Side-chain swaps in an antibody against a YdhG-like protein

The target is a bacterial YdhG-like domain-containing protein: MHSKPKTVDDYISNFEPEVQTKLKAIREIVLEEAPKASECISYEMPTYKLRGNLVHFGAFKKHIGLYPTPGGISEFAQELAMYTGAKGSVQFPLDEDLPLDLIRRIVRFRVAQANDDTGG

The starting binder is an antibody Fv with heavy and light variable domains: VH: QVQLQESGPGLVKPSQTLSLTCSFSGFSITDEGYDSGWIRQPSGKGLEWLAHISGYGNPYYNPSLKSRLTISKDTSKNQVSLKITSVTAADTAVYFCARIKIPSQSLDSWGQGTLVTVSS VL: DIQMTQSTSSLSASVGDRVTITCRASQSIGYDLNWYQQKPGKAVKLLIYWAIVLQSGVPSRFSGSGSGTDYTLTISSLQQEDFATYFCQQGDDEPITFGQGTKLEIK

This is the structural model for those sequences.
Amino acid sequence: MHSKPKTVDDYISNFEPEVQTKLKAIREIVLEEAPKASECISYEMPTYKLRGNLVHFGAFKKHIGLYPTPGGISEFAQELAMYTGAKGSVQFPLDEDLPLDLIRRIVRFRVAQANDDTGG
Amino acid sequence: QVQLQESGPGLVKPSQTLSLTCSFSGFSITDEGYDSGWIRQPSGKGLEWLAHISGYGNPYYNPSLKSRLTISKDTSKNQVSLKITSVTAADTAVYFCARIKIPSQSLDSWGQGTLVTVSS
Amino acid sequence: DIQMTQSTSSLSASVGDRVTITCRASQSIGYDLNWYQQKPGKAVKLLIYWAIVLQSGVPSRFSGSGSGTDYTLTISSLQQEDFATYFCQQGDDEPITFGQGTKLEIK
């Protein structure tokens, strides 16, 4: 078991180089699309907040999990149909390339959705 | 499928340490997608989260109960335990164990609860 | 700490009624809101997570709505087995906090 990471850098450093490359790619996408979001560790995984939880992601034994909330999943349901998932999550197999363009569009949508939820 | 069973003393004297154990079946407490934890409910009152422990073994505690709590796991027995020191009548409650899905923090499986009474 | 408020402590209804139970968070929690059903002597049951997602095995007459700070659990046609206490809970930040509950009673 590893100690609780304090930063996303700490989290990423715990993985094999190939997994680190994939995690860094997702991190870069989130930082580029959501420059005003705060970056932290919650639930022992990378977490981004923009007036509330925007997106989480993490590496598991055989996949990377992305958690863009139900809105982020439902908007892209057709393109996500090939992946294992739930109404608020999707799993990307580690033995395949990440769909980086799709991940970027999901994060961009979530940022737009978070900005529209200003009254909440 | 997933079943949780609390085990506890029933009656504890004031100032003593309350010890509780939760046994899980159909689920491994080392699964990284879940935390395992404890919630209590005094008679006729609401639910209070006490503590949980991650699949990695990192503990998390309700700050209002500060240093009185210790949560631990025994992976060989698939059990999670809670200790509460220096108990008073205010600790009289039904104690539930639960499985917590990450990152929603939804308690998707609960035990039936065990009553603990603190009485001299 | 994020406070969860269920302003109605008890509610009377008849079988077949449409029932709504409300919950308010002290700050925006987005979709990080869960609903539970509690009956005496039974394990607490998760109904809805992430505000709108129906838990597996939960009847479709249950639904959730809301985001931000205001949330609603709806039972579209109340059944006899639905008389219970209902709790909301936020999953946005620690400590995990619950509403005080709304007891649904037979009218």
């Amino acid at each position: 078991m590893h100690s609780k990471p304090k930063t996303v850098d700490d989290y990423i450093s715990n993985f094999e180089p190939e997994v680190q490359t994939k995690l860094k790619a997702i991190r870069e996408i989130v930082l580029e699309e959501a420059p005003k979001a705060s970056e932290c560790i919650s639930y022992e995984m990378p977490t981004y907040k923009l007036r509330g939880n925007l997106v989480h992601f993490g590496a598991f034994k055989k996949h990377i999990g992305l958690y863009p909330t139900p809105g982020g999943i439902s908007e892209f349901a057709q393109e996500l149909a090939m992946y294992t998932g739930a109404k608020g999550s999707v799993q990307f197999p580690l033995d395949e390339d990440l769909p980086l363009d799709l991940i970027r569009r999901i994060v961009r949508f979530r940022v737009a959705q978070a900005n529209d939820d200003t009254g909440g | 499928q997933v079943q949780l069973q609390e085990s506890g003393p029933g009656l504890v004297k004031p100032s003593q340490t309350l010890s509780l154990t939760c046994s899980f079946s159909g689920f491994s407490i080392t699964d990284e997608g879940y935390d395992s934890g404890w919630i209590r409910q005094p008679s006729g009152k609401g639910l209070e989260w006490l503590a949980h422990i991650s699949g990695y073994g990192n503990p998390y505690y309700n700050p209002s109960l500060k240093s009185r709590l210790t949560i631990s796991k025994d992976t060989s027995k698939n059990q999670v335990s809670l200790k509460i020191t220096s108990v008073t009548a205010a600790d009289t409650a039904v104690y539930f164990c639960a499985r917590i899905k990450i990152p929603s923090q939804s308690l998707d499986s609960w035990g039936q609860g065990t009553l603990v009474t603190v009485s001299s | 700490d994020i406070q969860m408020t269920q302003s109605t402590s008890s509610l009377s209804a008849s079988v077949g009624d449409r029932v709504t139970i409300t919950c308010r968070a002290s700050q925006s929690i987005g979709y990080d809101l869960n609903w539970y059903q509690q009956k005496p002597g039974k394990a607490v049951k998760l109904l809805i997570y992430w505000a709108i997602v129906l838990q597996s095995g939960v009847p479709s007459r249950f639904s959730g709505s809301g985001s931000g700070t205001d949330y609603t659990l709806t039972i579209s046609s109340l059944q006899q087995e639905d008389f219970a206490t209902y709790f909301c809970q936020q999953g946005d930040d620690e400590p995990i906090t619950f509403g005080q509950g709304t007891k649904l009673e037979i009218k």

Numbering is sequential along each chain. Antibody residues are marked heavy or light, and all others belong to the target. Every structure and outcome here comes from computation, with nothing measured in an assay.

The site consists mostly of loops and strands. Heavy Ser54, Asn58 and Tyr60 in CDR-H2 hydrogen-bond to target Glu44, while CDR-H3 lies against target Tyr43, His56 and Tyr67. The light chain covers target Pro70 and hydrogen-bonds to Tyr43 and Asn53. Each mutant is compared with the parent sequence, meaning the best design so far.

Heavy Asn58Tyr is expected to reduce affinity. The CDR-H2 asparagine rests against target Lys4 and Glu44 and hydrogen-bonds to the glutamate. With tyrosine, the complex cannot be modelled reliably, so the new contacts are unknown. A plausible inference is that a bulky ring cannot reproduce the bond made by a short amide.

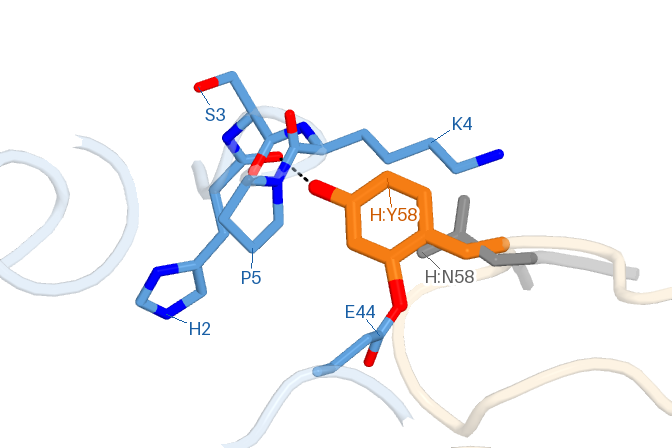
Heavy Asn58Tyr is shown with the old side chain in gray, the new one in orange and target residues, including Lys4 and Glu44, in blue. Here and below, any dashes link polar atoms that lie close in one sampled model; only those that persist from model to model count as bonds in the text.

Heavy Ile102Met with light Trp50His is predicted to bind more weakly. In the parent sequence, the CDR-H3 isoleucine touches target Tyr43, and the CDR-L2 tryptophan covers Pro70 and Gly88. The mutant has no dependable placement on the target. Histidine offers proline a smaller, more polar face, and methionine is more flexible than isoleucine, so either swap or both could be responsible.

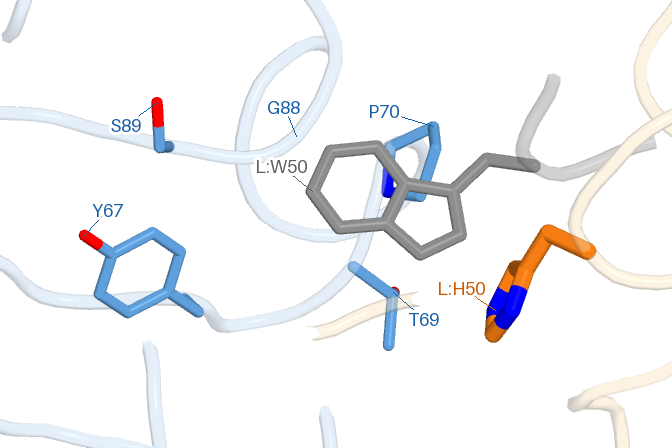
Light Trp50His is shown near target Tyr67, Pro70 and Gly88.

Light Asp93Asn is predicted to be tolerated, with no gain, and is not kept. The CDR-L3 aspartate only grazes target Tyr43 and Lys49, and the asparagine grazes Tyr43 alone. Because this swap removes a charge while preserving shape, it suggests that the charge contributes little in this parent sequence.

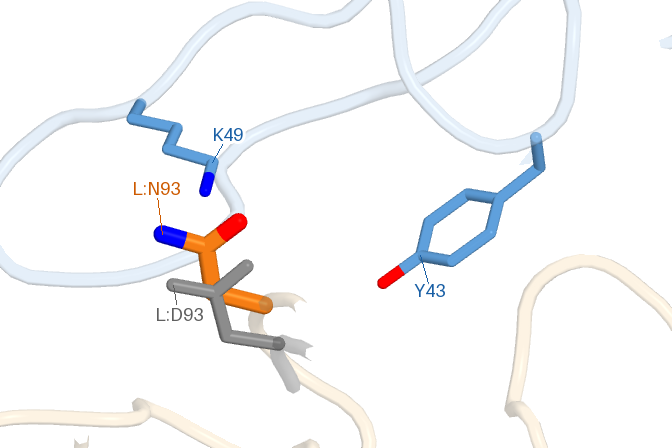
Light Asp93Asn is shown beside target Tyr43 and Lys49.

The calculation strongly disfavors heavy Pro103Met. This CDR-H3 proline nestles among the rings of target Tyr43, His56 and Tyr67, whereas the mutant yields no trustworthy complex. Proline both restricts the backbone and presents a compact surface to aromatic side chains. Methionine is also nonpolar, but probably supplies neither that stiffness nor that shape.

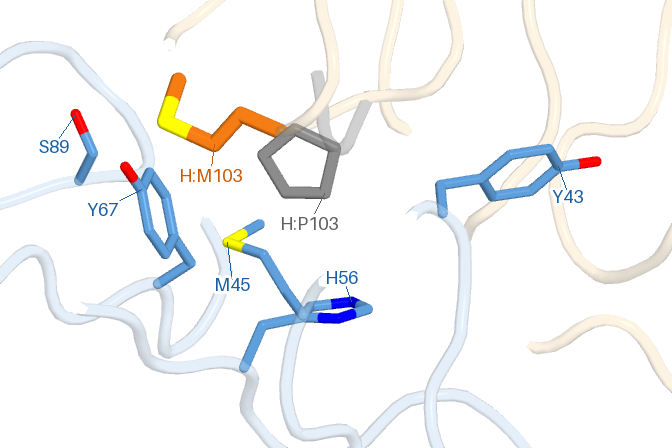
Heavy Pro103Met is shown among target Tyr43, Met45, His56 and Tyr67.

Heavy Tyr56Asn with light Tyr49Arg is expected to leave affinity about the same. In CDR-H2, the tyrosine's packing against target Glu44 gives way to a hydrogen bond from asparagine. The light framework position exchanges a faint contact with Ala86 for a faint one with Lys87. Both positions appear permissive, although opposing effects could cancel. Neither swap is carried forward.

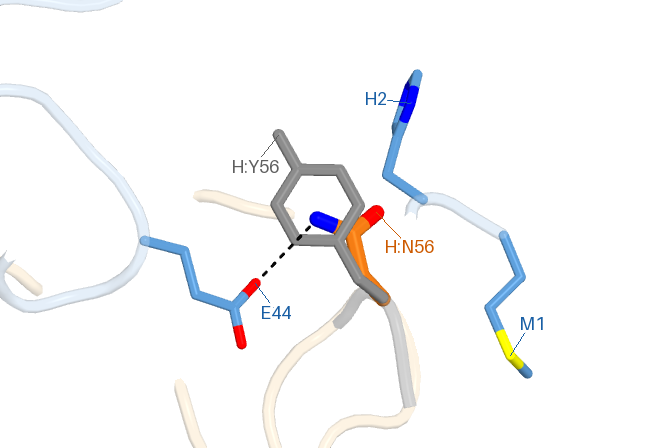
Heavy Tyr56Asn is shown with target Met1, His2 and Glu44.

Heavy Pro103Val with light Asp92Tyr is predicted to be severely damaging. The mutant loses the proline from the target's aromatic cluster, along with the CDR-L3 side chain that hydrogen-bonds to target Asn53. Its binding geometry is too uncertain to interpret. The result agrees with a need for proline at heavy 103, but the large new ring at light 92 may also contribute.

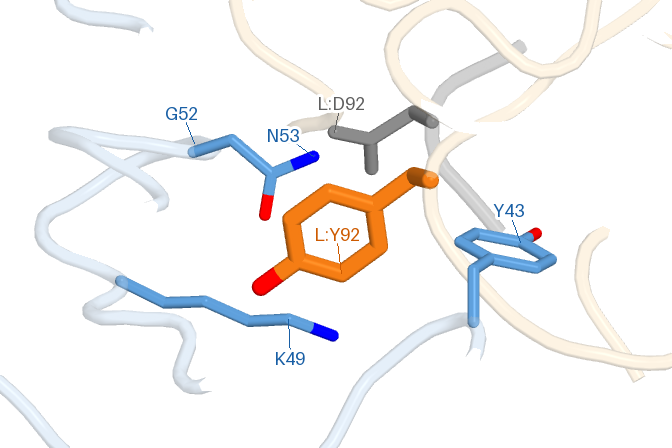
Light Asp92Tyr is shown near target Tyr43, Lys49 and Asn53.

Light Tyr49Phe with light Asp93Asn is neutral in the calculation, and the parent sequence stays. Without its hydroxyl, the framework residue loses its marginal touch on target Ala86 and makes no persistent contact. Light Asn93 skims Tyr43 and Lys49 as the aspartate does. Elsewhere, heavy Asn58 stops packing against Lys4 and light Asp92 loses its hydrogen bond to Asn53, so those contacts may be dispensable.

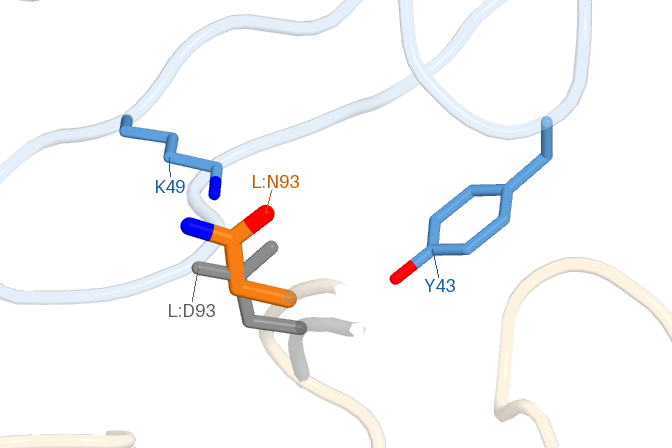
Light Asp93Asn is shown with target Tyr43 and Lys49.

Light Asp92Thr is predicted to bind about as tightly as the parent sequence and is not adopted. Threonine keeps the backbone hydrogen bond to target Tyr43 but gives up the side-chain bond to Asn53. Meanwhile, neighboring light Asp93 gains a salt bridge with Lys49, which may compensate. Aspartate itself therefore seems unnecessary at light 92.

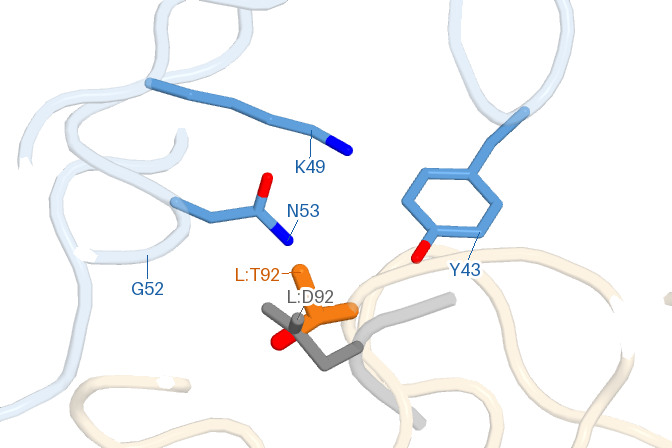
Light Asp92Thr is shown beside target Tyr43, Lys49 and Asn53.

Heavy Tyr56Lys is expected to enhance affinity, and this mutant becomes the parent sequence. Tyrosine lies against target Glu44, while lysine hardly reaches it, so direct contacts do not explain the gain. A positive charge near the glutamate could help through longer-range attraction, but no salt bridge is modelled.

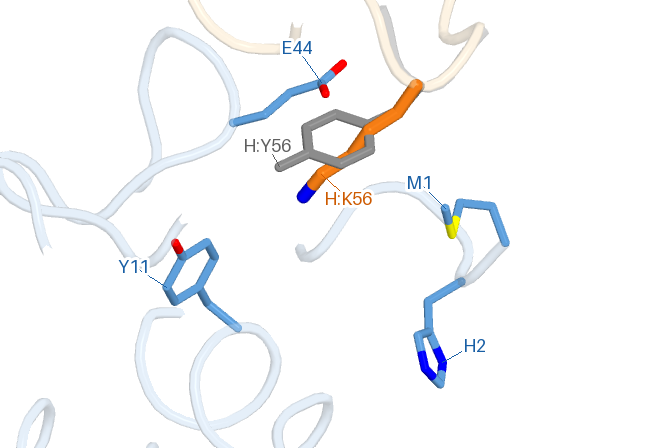
Heavy Tyr56Lys is shown with target Met1, His2, Tyr11 and Glu44.

Heavy Asn58Glu is disfavored by the calculation. The new side chain still leans on target Lys4, but loses both the packing and the hydrogen bond with Glu44. An amide can donate a hydrogen bond to a carboxylate, whereas another carboxylate repels it. Taken with the tyrosine mutant, this suggests that heavy 58 needs a small, well-placed donor.

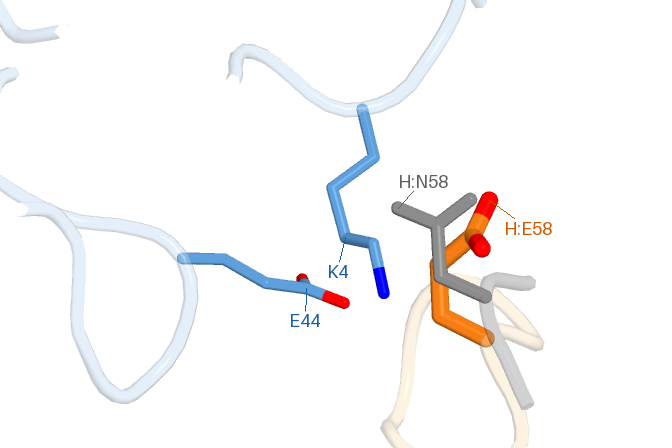
Heavy Asn58Glu is shown beside target Lys4 and Glu44.

Heavy Gln105Ile is predicted to be advantageous and joins heavy Lys56 in the parent sequence. The CDR-H3 glutamine both touches and hydrogen-bonds to target Tyr43, and isoleucine keeps only the packing. The surroundings also rearrange. Tyr43 gains contact with heavy His52 and Tyr60, while losing contact with heavy Ile102 and Pro103 and its hydrogen bond to the light Gly91 backbone. Heavy Pro103 now meets target Met45. A branched nonpolar side chain may seat the tyrosine ring well enough to outweigh the lost bonds.

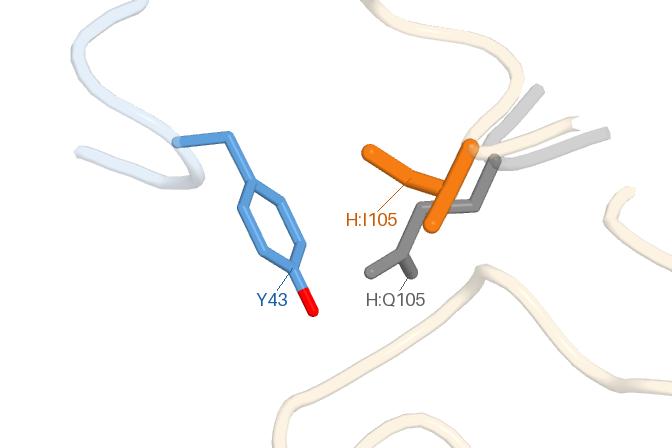
Heavy Gln105Ile is shown next to target Tyr43.

Heavy Tyr60Asn with light Gly30Glu is expected to reduce affinity sharply. In the parent sequence, the CDR-H2 tyrosine spans target Lys4, Tyr43 and Glu44 and hydrogen-bonds to Glu44. The CDR-L1 glycine just brushes Arg51 and Gly52. No reliable complex emerges for the mutant. Asparagine is probably too short to do the tyrosine's work, but replacing glycine could also strain or crowd the light loop, and the two effects cannot be separated.

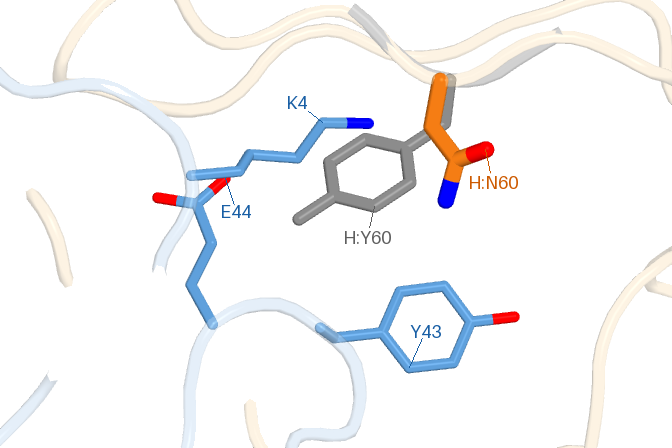
Heavy Tyr60Asn is shown near target Lys4, Tyr43 and Glu44, with the mutant laid onto the earlier design's pose.

Light Tyr31Asp is predicted to bind more weakly. The CDR-L1 tyrosine lies over target Thr69 and Pro70, whereas aspartate sits against Gly52. Light Ile52 also leaves Pro70, and light Asp92 loses backbone-mediated hydrogen bonds with Asn53. Heavy Ile102 gains contact with Met45 and the light Leu54 backbone bonds to Lys87, but these apparently do not make up the difference. The aromatic ring likely helps hold the light chain over the proline patch.

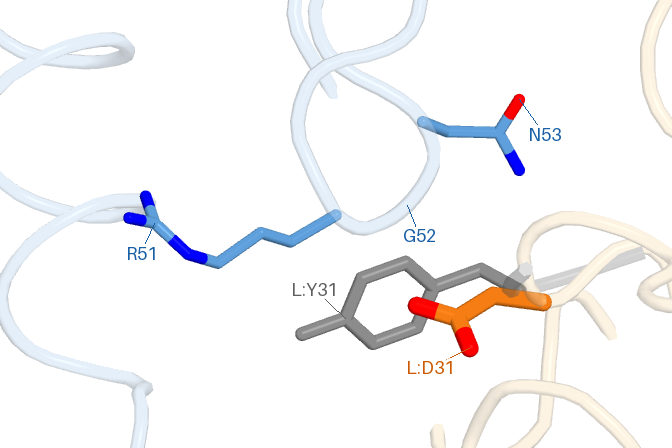
Light Tyr31Asp is shown near target Arg51, Gly52 and Asn53, with the old binder laid onto the new pose.

Heavy His52Ile with heavy Lys56Gln is favored by the calculation, and both CDR-H2 swaps enter the parent sequence. Isoleucine contacts target Tyr43, as histidine does, and may give the ring a more hydrophobic neighbor. Glutamine settles against Met1, where lysine only grazes Met1 and Glu44. Farther away, heavy Glu32 gains a hydrogen bond to the Lys61 backbone, and light Trp50 reaches Tyr67. The gain belongs to the pair, since neither swap is tested alone.

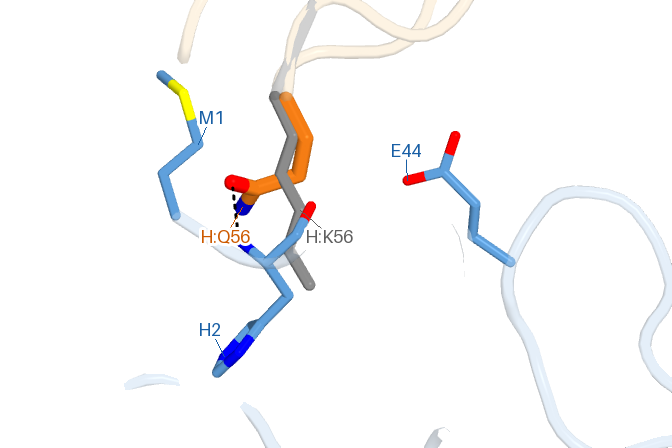
Heavy Lys56Gln is shown with target Met1, His2 and Glu44.

Heavy Gln56Tyr is predicted to be tolerated without benefit, so glutamine stays. The restored tyrosine keeps the contact with target Met1 and adds His2, showing that extra contact need not improve a design. Since the original residue does about as well here, heavy Ile52 may matter more than heavy Gln56 in the preceding pair, though that evidence is indirect.

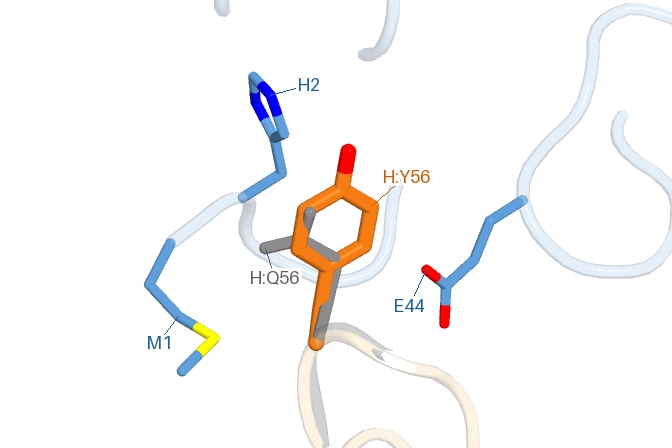
Heavy Gln56Tyr is shown beside target Met1, His2 and Glu44.

The best design overall carries heavy His52Ile, Tyr56Gln and Gln105Ile with an unchanged light chain, and is predicted to bind far more tightly than the starting antibody. Its interface is modelled with confidence, and its sequence is: VH: QVQLQESGPGLVKPSQTLSLTCSFSGFSITDEGYDSGWIRQPSGKGLEWLAIISGQGNPYYNPSLKSRLTISKDTSKNQVSLKITSVTAADTAVYFCARIKIPSISLDSWGQGTLVTVSS VL: DIQMTQSTSSLSASVGDRVTITCRASQSIGYDLNWYQQKPGKAVKLLIYWAIVLQSGVPSRFSGSGSGTDYTLTISSLQQEDFATYFCQQGDDEPITFGQGTKLEIK

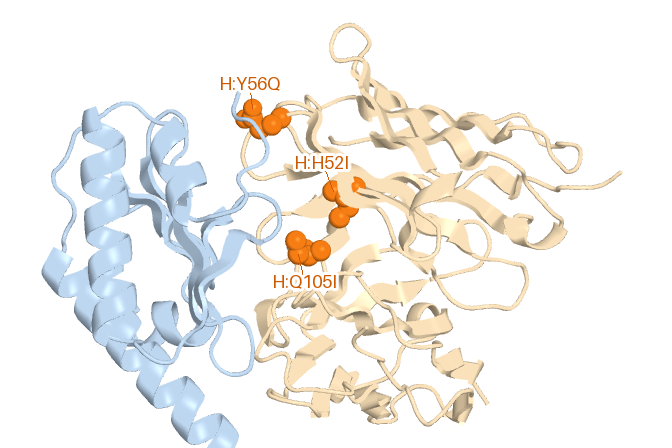
The whole final complex is shown with the target in pale blue, the binder in pale orange and the side chains that differ from the start as orange spheres.

Against this target, the predictions favor nonpolar packing around Tyr43, with isoleucine at heavy 105 and, less certainly, at heavy 52. They favor proline at heavy 103 against Met45, His56 and Tyr67, and hydrogen-bond donors facing Glu44, supplied by heavy Ser54, Asn58 and Tyr60. The patch around Thr69 and Pro70 appears to suit aromatic residues, namely light Tyr31 and Trp50. Support for heavy Tyr60 and light Trp50 comes from paired swaps, and support for heavy Ser54 from its contact alone.

There is more freedom at heavy 56 and at light 49 and 93, and light 92 accepts threonine. The changes to avoid, according to the predictions, are replacing heavy Pro103, placing a bulky or acidic residue at heavy 58, and trading the aromatic rings at heavy 60, light 31 or light 50 for smaller polar side chains.